# Minibinder substitutions against a pyridoxamine 5'-phosphate oxidase family protein

The target was a pyridoxamine 5'-phosphate oxidase family protein from Myxococcia, or possibly one domain of it.

Target sequence: MRLAANTDSGFPVILSLWFLEEDGQLLAAVHRDARIANRLKTDPRCAFEIAPNEAPYRGVRGQAVASMTPEGASALLERLLDRYLGSGDSSLGRFLLARAEEELVVRLRPVRIASWDYGVRMKDALKR

Starting minibinder, 63 residues: QEIILTPEMLEEFKEFHENNLKPKVSPERAKRYEELLEQGLDGVLQIAAENTEFQALANKLFN

Folding the sequences together gives this model.
């Protein structure tokens, strides 16, 4: 997921986060001292996009309001490792879990969502 | 802000590529990423610029 957060300069910043969807909300884990944690604490309004890195290009984008809590951060990180690493029983999984107590749950509540799909348009162009 | 790539972090990026990224990308892209990972920090940053899952990992490791 790409997340756009507001800054004090009036320019947004963009970063990528591993994420899960739960009950219509997006969950990510960030370190409590990370710049993104401070930005969302200052202004919880953000934008997001979920899209593949390769063709076919399709995805979901929207606007959300962020909330953050240390509660459940270790459990969320384990779920993210299962999704993105498979088992979490790797050197990388253990490395990331070693700092789980320093993480925050970032919960995004979408307020606006749109979907897009360039795969259909590309397919029609190639038929000509 | 200073980014430091340790040998331990580079091995974690190589592990992620081999086990989780390589099966999900085109063969041409997988080969290019192997070459980029041999270039150290510059290669890591190039992969992160085009792959959201790899960039998310980089954000966690470089914190």
């Amino acid at each position: 997921m790409r997340l756009a957060a507001n800054t004090d300069s009036g320019f947004p910043v963009i970063l990528s986060l591993w994420f899960l969807e739960e009950d219509g909300q997006l969950l990510a884990a960030v370190h409590r001292d990370a710049r993104i944690a401070n930005r969302l604490k200052t202004d919880p309004r953000c934008a997001f996009e979920i899209a593949p890195n390769e063709a076919p290009y399709r995805g979901v984008r929207g606007q959300a309001v962020a909330s953050m809590t240390p509660e459940g951060a270790s459990a969320l990180l384990e779920r993210l490792l299962d999704r993105y690493l498979g088992s979490g029983d790797s050197s990388l999984g253990r490395f990331l879990l070693a700092r789980a107590e320093e993480e925050l749950v970032v919960r995004l509540r979408p307020v606006r969502i749109a979907s897009w799909d360039y795969g259909v348009r590309m397919k029609d162009a190639l038929k000509r | 802000q200073e980014i430091i790539l340790t040998p331990e972090m580079l091995e974690e990026f190589k592990e992620f590529h081999e086990n989780n990224l390589k099966p999900k990308v085109s063969p041409e892209r997988a080969k290019r990423y192997e070459e980029l990972l041999e270039q150290g920090l510059d290669g890591v940053l190039q992969i992160a610029a085009e792959n959201t899952e790899f960039q998310a990992l980089a954000n966690k490791l470089f914190n």

The site on the target included a strand and loop at Ser16 to Trp18, a loop bearing Asn53 and Glu54, and a largely helical stretch from Tyr84 to Leu96, with Glu103 nearby. The binder faced it mainly with helices 1 and 4. All structures and outcomes here were computed predictions, not measurements.

Each mutant was compared with the parent sequence, meaning the best design up to that point, and a substitution was carried forward only where stated.

1. Binder glutamine 1 was changed to leucine. This N-terminal residue had only grazed target Arg35. Checked in silico, the mutant looked like a large downgrade. It could not be placed on the target with confidence, a result that so faint an original contact did not explain.

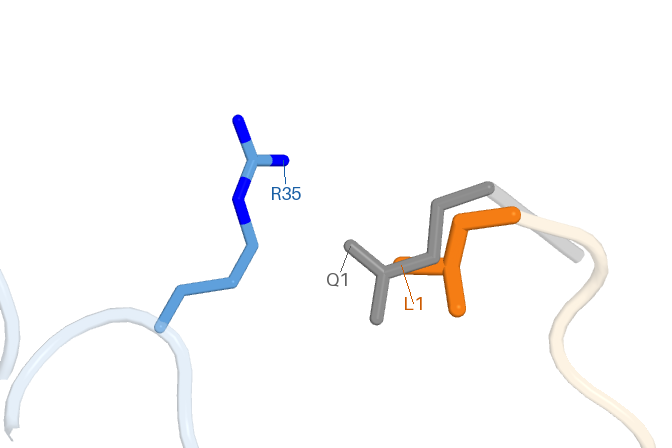
Glutamine 1 to leucine, overlaid on the earlier pose near Arg35, with the old side chain gray, the new one orange and target residues blue. These views use one predicted model apiece and draw its polar contacts as dashes; the text counts only contacts that most of the models share.

2. Binder arginine 29, in helix 2, was changed to tyrosine. The arginine had rested against target Glu54. Our model estimated that the substitution left binding essentially unchanged. Tyrosine lay against the same glutamate, suggesting that a positive charge was not needed here despite the acidic neighbor.

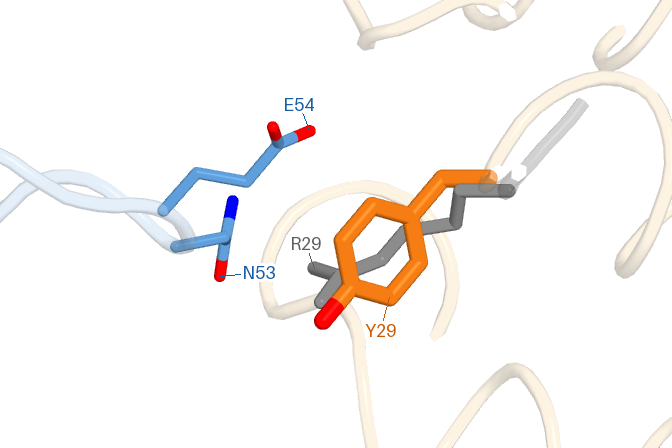
Arginine 29 to tyrosine, with target Asn53 and Glu54.

3. Binder glutamine 55, in helix 4, was changed to alanine. It had pressed against target Ser16, hydrogen bonding to its side chain and backbone. For this mutant, binding was expected to be much stronger than the parent sequence's. Alanine hardly reached Ser16, and binder Asn59 also lost its bond to that serine's backbone. The contacts alone did not explain the gain, but a small, helix-favoring residue may have let helix 4 settle more comfortably against the strand. Ala55 was carried forward.

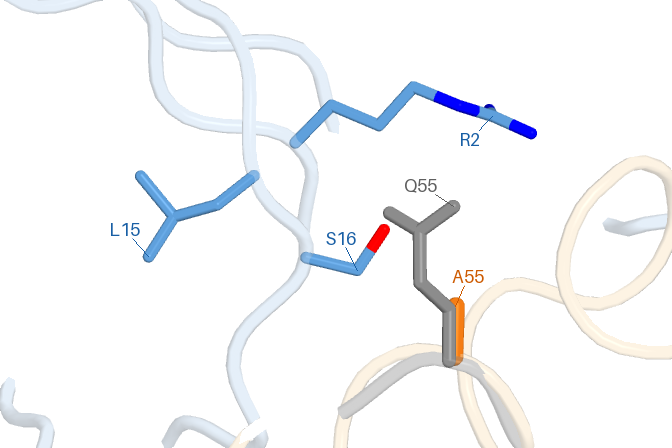
Glutamine 55 to alanine, with target Arg2, Leu15 and Ser16.

4. Binder threonine 52, at the start of helix 4, was changed to proline. It had touched target Arg2 and hydrogen bonded to target Asn53 through both backbone and side chain. Predicted binding dropped sharply with this substitution. No reliable bound arrangement emerged. Proline has neither a hydroxyl nor a backbone amide hydrogen, so it probably could not reproduce the bonding to Asn53.

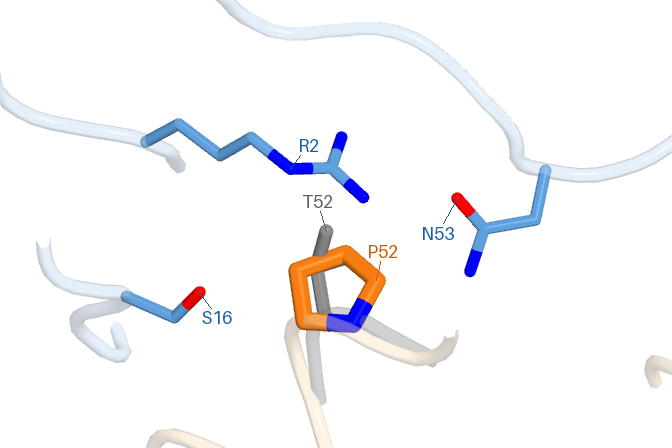
Threonine 52 to proline, with target Arg2, Ser16 and Asn53.

5. Binder glutamate 12, in helix 1, was changed to aspartate. On the target, it had hydrogen bonded to Ser91 and the Leu92 backbone while lying against Leu92 and Phe95. With aspartate included, the binder was predicted to track the parent sequence closely. The shorter side chain kept only the packing against Leu92, and binder Glu15 and Phe16 lost their contacts with that leucine. The hydrogen bonds from position 12 thus seemed to contribute little.

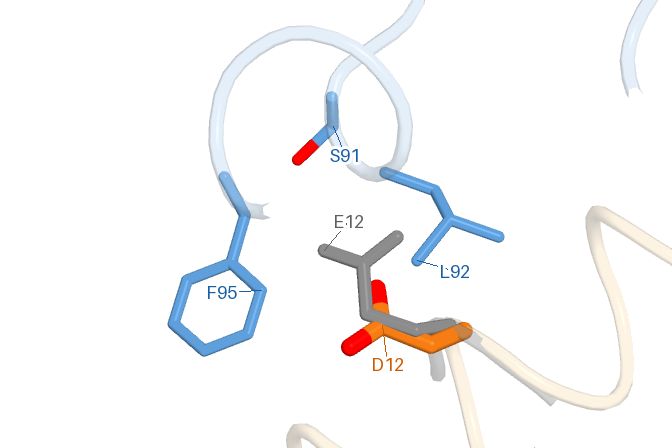
Glutamate 12 to aspartate, with target Ser91, Leu92 and Phe95.

6. Binder asparagine 20, in helix 1, was changed to tryptophan. It had hydrogen bonded to the backbone of target Tyr84 and Leu85 and nestled against Leu85. The model indicated impaired binding to the target. Tryptophan kept the Tyr84 bond and leaned on that residue, but lost Leu85 altogether. A compact amide probably matched this stretch of backbone better than a bulky ring did.

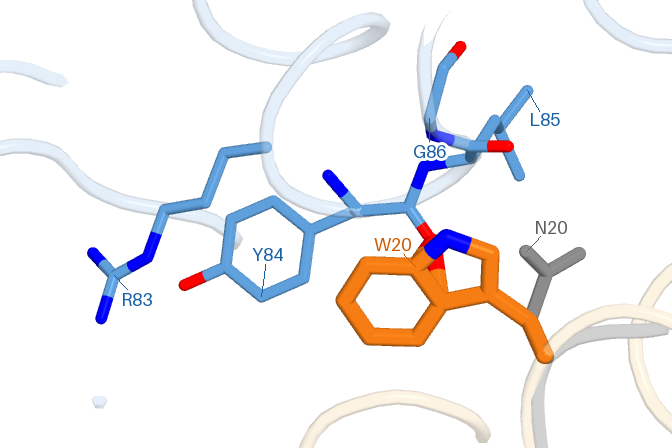
Asparagine 20 to tryptophan, with target Arg83, Tyr84, Leu85 and Gly86.

7. Binder asparagine 51, in the loop before helix 4, was changed to phenylalanine. It had sat against target Asn53. In silico, this looked like a downgrade. Phenylalanine still met Asn53, and binder Thr52 gained contact with target Met1 and a hydrogen bond to target Arg2. These contacts did not account for the decline; asparagine may have better suited the turn into the helix.

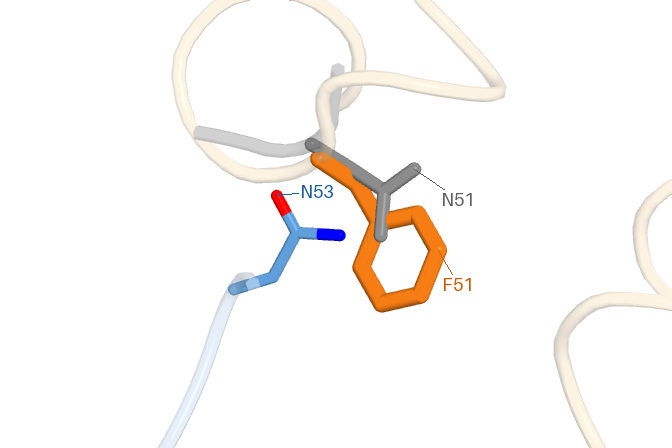
Asparagine 51 to phenylalanine, with target Asn53.

8. Binder lysine 60, in helix 4, was changed to leucine. It had formed a salt bridge with target Glu103 and a hydrogen bond to the backbone of target Ala29. Our model estimated that the substitution diminished binding. Leucine instead packed against target Trp18 and Leu96, and its backbone bonded to target Arg99. Binder Asn59 regained its bond to target Ser16, while binder Glu15 lost its bond to target Leu92. The added nonpolar contact apparently could not replace the interactions of lysine's charged tip.

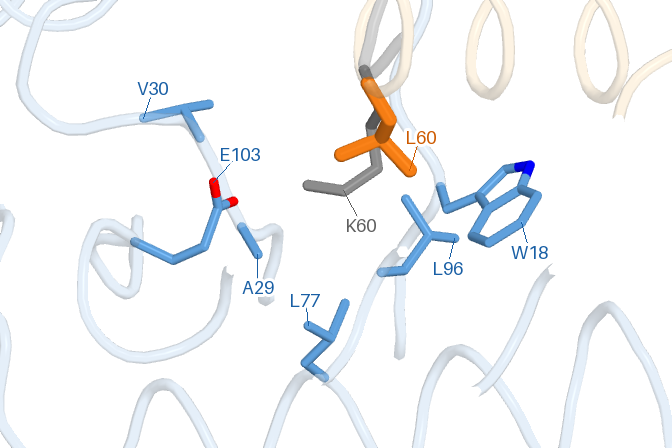
Lysine 60 to leucine, with target Trp18, Ala29, Leu96 and Glu103.

9. Binder glutamate 12 was changed to phenylalanine. The glutamate had bonded to target Ser91 and the Leu92 backbone and touched Leu92 and Phe95. For this mutant, we expected stronger binding than the parent sequence's. The ring lay across all of these residues, and binder Glu15 gained a hydrogen bond to the Ser91 backbone. An aromatic side chain likely covered this largely nonpolar patch better than a carboxylate did. Phe12 joined Ala55 in the parent sequence.

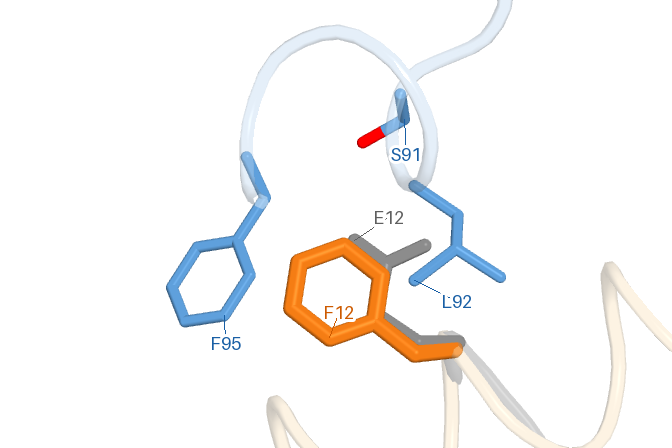
Glutamate 12 to phenylalanine, with target Ser91, Leu92 and Phe95.

10. Binder lysine 60 was changed to arginine. In this parent sequence, lysine touched target Trp18 as well as bonding to Ala29 and Glu103. Computed binding stayed about level. Arginine preserved these interactions and added contact with target Leu96, though binder Glu15 lost its bond to the target's Ser91 backbone. Either long, positively charged side chain seemed able to do what leucine could not.

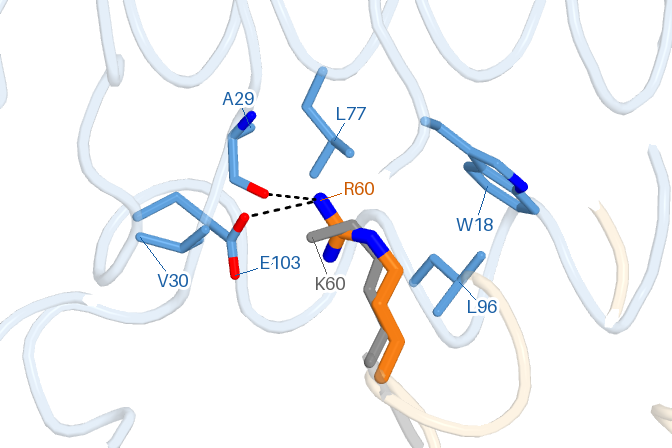
Lysine 60 to arginine, with target Trp18, Ala29, Leu96 and Glu103.

11. Binder glutamate 8, in helix 1, was changed to leucine. It had made only glancing contact with target Phe95. With leucine included, the binder was predicted to fall far short of the parent sequence. The model found no dependable placement for it. The slight original contact offered no explanation, although a charged residue at the interface edge may have helped orient the helix.

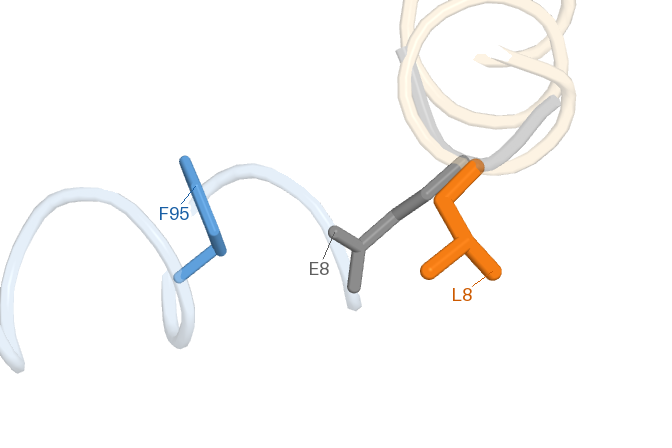
Glutamate 8 to leucine, overlaid on the earlier pose near target Phe95.

12. Binder phenylalanine 12 was changed to serine. The ring had covered target Ser91, Leu92 and Phe95. Model output showed impaired binding. Serine scarcely reached Leu92, although binder Glu15 now rested against that residue. The likely cost was the lost coverage of the patch, consistent with packing mattering more than polar groups at position 12.

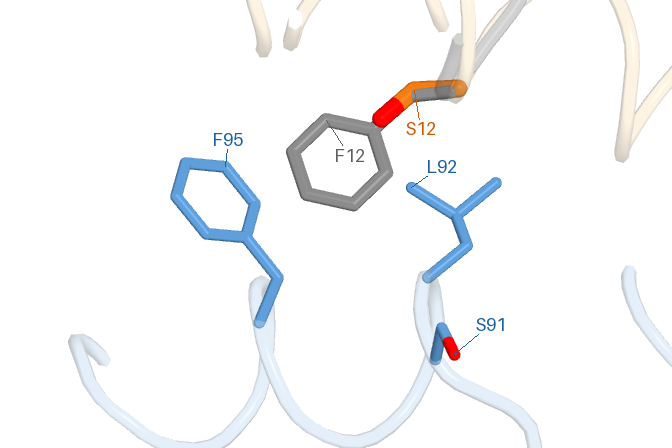
Phenylalanine 12 to serine, with target Ser91, Leu92 and Phe95.

13. Binder arginine 29 was changed to glutamine. In this parent sequence, the arginine formed a salt bridge with target Glu54. Checked in silico, the substitution looked like a wash. Glutamine made no lasting contact with the target. Together with the tyrosine mutant, this suggested that the salt bridge was dispensable, as ion pairs exposed to water often are.

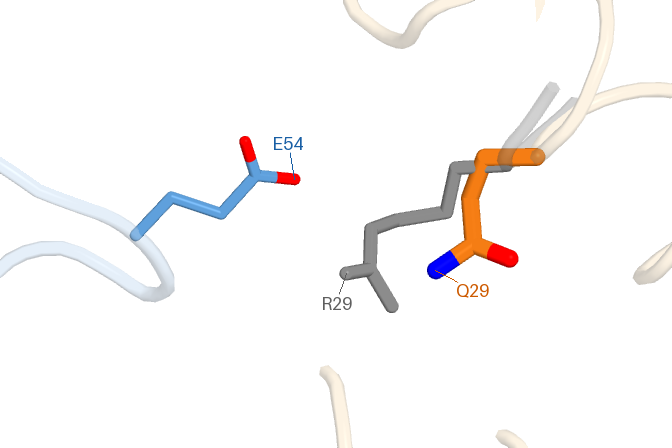
Arginine 29 to glutamine, with target Glu54.

14. Binder leucine 57, in helix 4, was changed to phenylalanine. It had been tucked against target Trp18 and Leu92. Our model estimated that binding was greatly diminished. Phenylalanine reached the same residues, but binder Phe12 lost contact with target Ser91, and binder Glu15 lost its bonds to the Ser91 and Leu92 backbone. The larger ring may have crowded the interface and nudged helix 1 out of position.

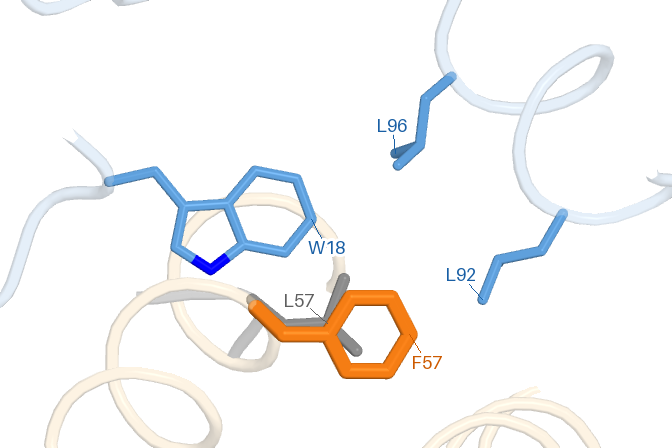
Leucine 57 to phenylalanine, with target Trp18, Leu92 and Leu96.

15. Binder glutamate 8 was changed to isoleucine. The glutamate had just brushed target Phe95. For this mutant, binding was expected to be far weaker than the parent sequence's. Isoleucine settled against target Leu96, while binder Phe16 lost target Trp18 and Leu92, and binder Glu15 lost its bond to the target's Ser91 backbone. As with leucine, a hydrophobic residue here may have disturbed how helix 1 was seated.

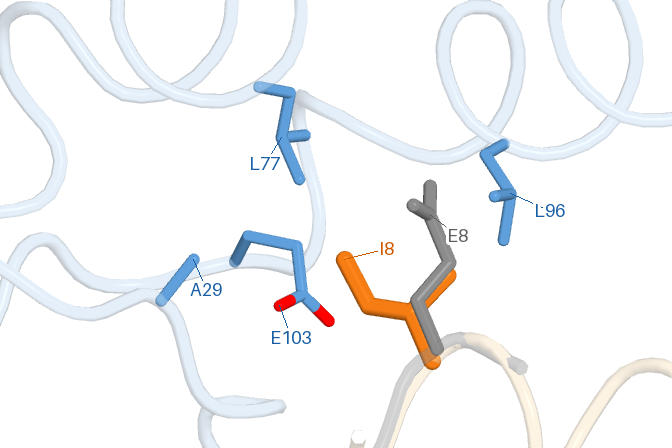
Glutamate 8 to isoleucine, with the old binder overlaid on the new pose near target Ala29, Leu77, Leu96 and Glu103.

16. Binder leucine 57 was changed to lysine. The leucine had made nonpolar contact with target Trp18 and Leu92. Modelled binding fell steeply, and the mutant's position on the target was left uncertain. Burying a charge among those side chains was probably costly. Taken with the phenylalanine mutant, this implied that position 57 was sensitive to both shape and polarity.

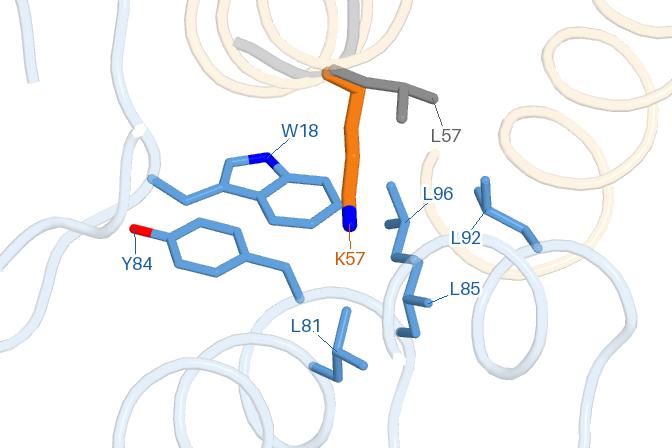
Leucine 57 to lysine, overlaid on the earlier pose near target Trp18, Tyr84, Leu85 and Leu92.

17. Binder glutamate 15, in helix 1, was changed to tyrosine. It had touched target Ser91 and hydrogen bonded to the backbone of Ser91 and Leu92. With tyrosine included, the binder was predicted to underperform the parent sequence. The ring lay against target Leu85, Ser90 and Leu92 without those bonds; binder Phe16 also lost Leu92, and binder Asn20 lost Leu85. The carboxylate likely suited the backbone amides there, whereas the ring displaced neighboring contacts.

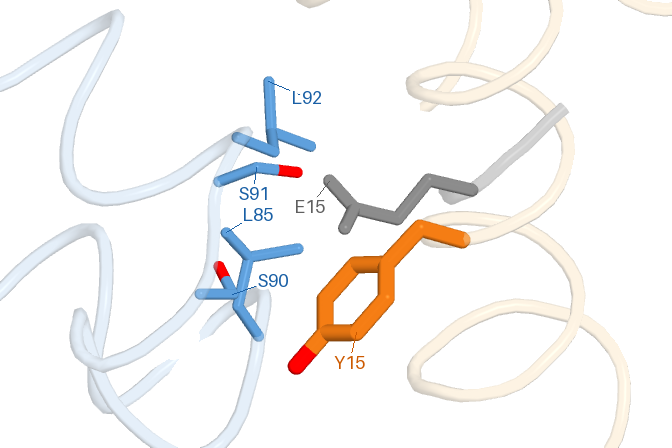
Glutamate 15 to tyrosine, with target Leu85, Ser90, Ser91 and Leu92.

18. Binder threonine 52 was again changed to proline, now with Phe12 present. The threonine still touched target Arg2 and hydrogen bonded to target Asn53. The model reported impaired binding, though less severely than before. This time proline rested against Arg2 and Asn53, but without hydrogen bonds, supporting the inference that packing alone was insufficient here.

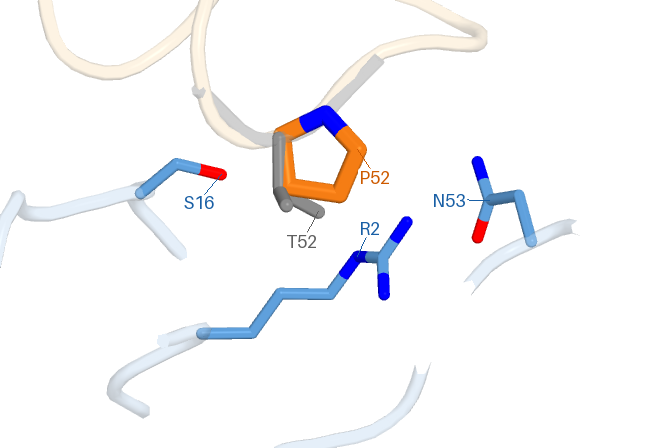
Threonine 52 to proline, with target Arg2, Ser16 and Asn53.

19. Binder alanine 56, in helix 4, was changed to lysine. It had fitted against target Ser16, Leu17 and Trp18. Checked in silico, the mutant looked like a downgrade. Lysine kept those neighbors, and binder Glu8, Glu15 and Thr52 gained interactions with target Phe95, Ser91 and Arg2, respectively. However, binder Phe16 lost target Trp18 and Leu92, and binder Asn20 lost its bond to target Tyr84. Making room for the long side chain probably shifted the binder.

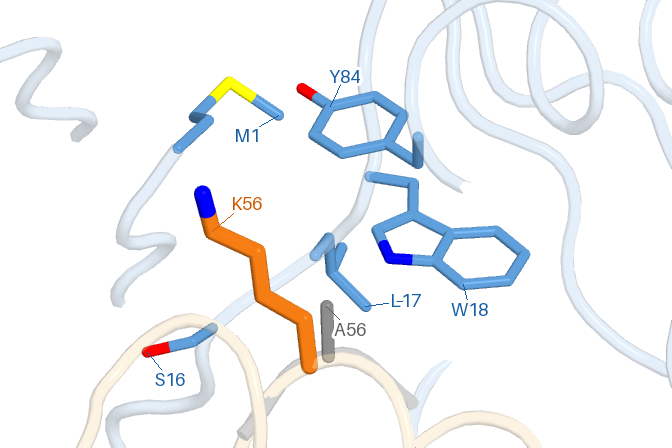
Alanine 56 to lysine, with target Met1, Ser16, Leu17, Trp18 and Tyr84.

The best design overall combined glutamine 55 to alanine with glutamate 12 to phenylalanine. It was predicted to bind far better than the starting design, and its interface was modelled with confidence.

Final sequence: QEIILTPEMLEFFKEFHENNLKPKVSPERAKRYEELLEQGLDGVLQIAAENTEFAALANKLFN

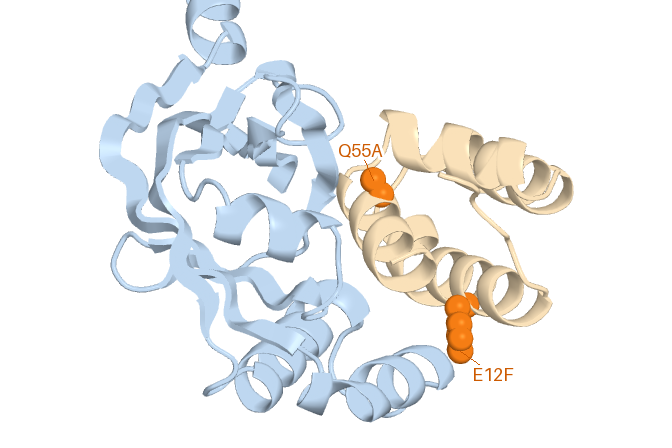
The whole final complex, with the target pale blue, the binder pale orange and side chains that differ from the start as orange spheres.

Against this target, the predictions favored a closely fitted nonpolar center. In binder helix 4, that meant small residues at 55 and 56 beside the target's Ser16 strand, and leucine at 57 against target Trp18 and Leu92. In helix 1, it meant an aromatic ring at 12 over target Leu92 and Phe95. Binder Phe16, Glu53 and Leu61 also lined the interface but were not varied.

Around that center, the predictions favored specific polar partners on the binder: Glu15 and Asn20 for the target backbone, Thr52 for target Asn53, and lysine or arginine at 60 for target Ala29 and Glu103. Binder position 29 was tolerant. They disfavored large rings at binder positions 15, 20, 51 and 57, lysine at 56 or 57, proline at 52, serine at 12 and leucine at 60. They also disfavored the hydrophobic replacements tried for binder Gln1 and Glu8, even though those residues hardly met the target.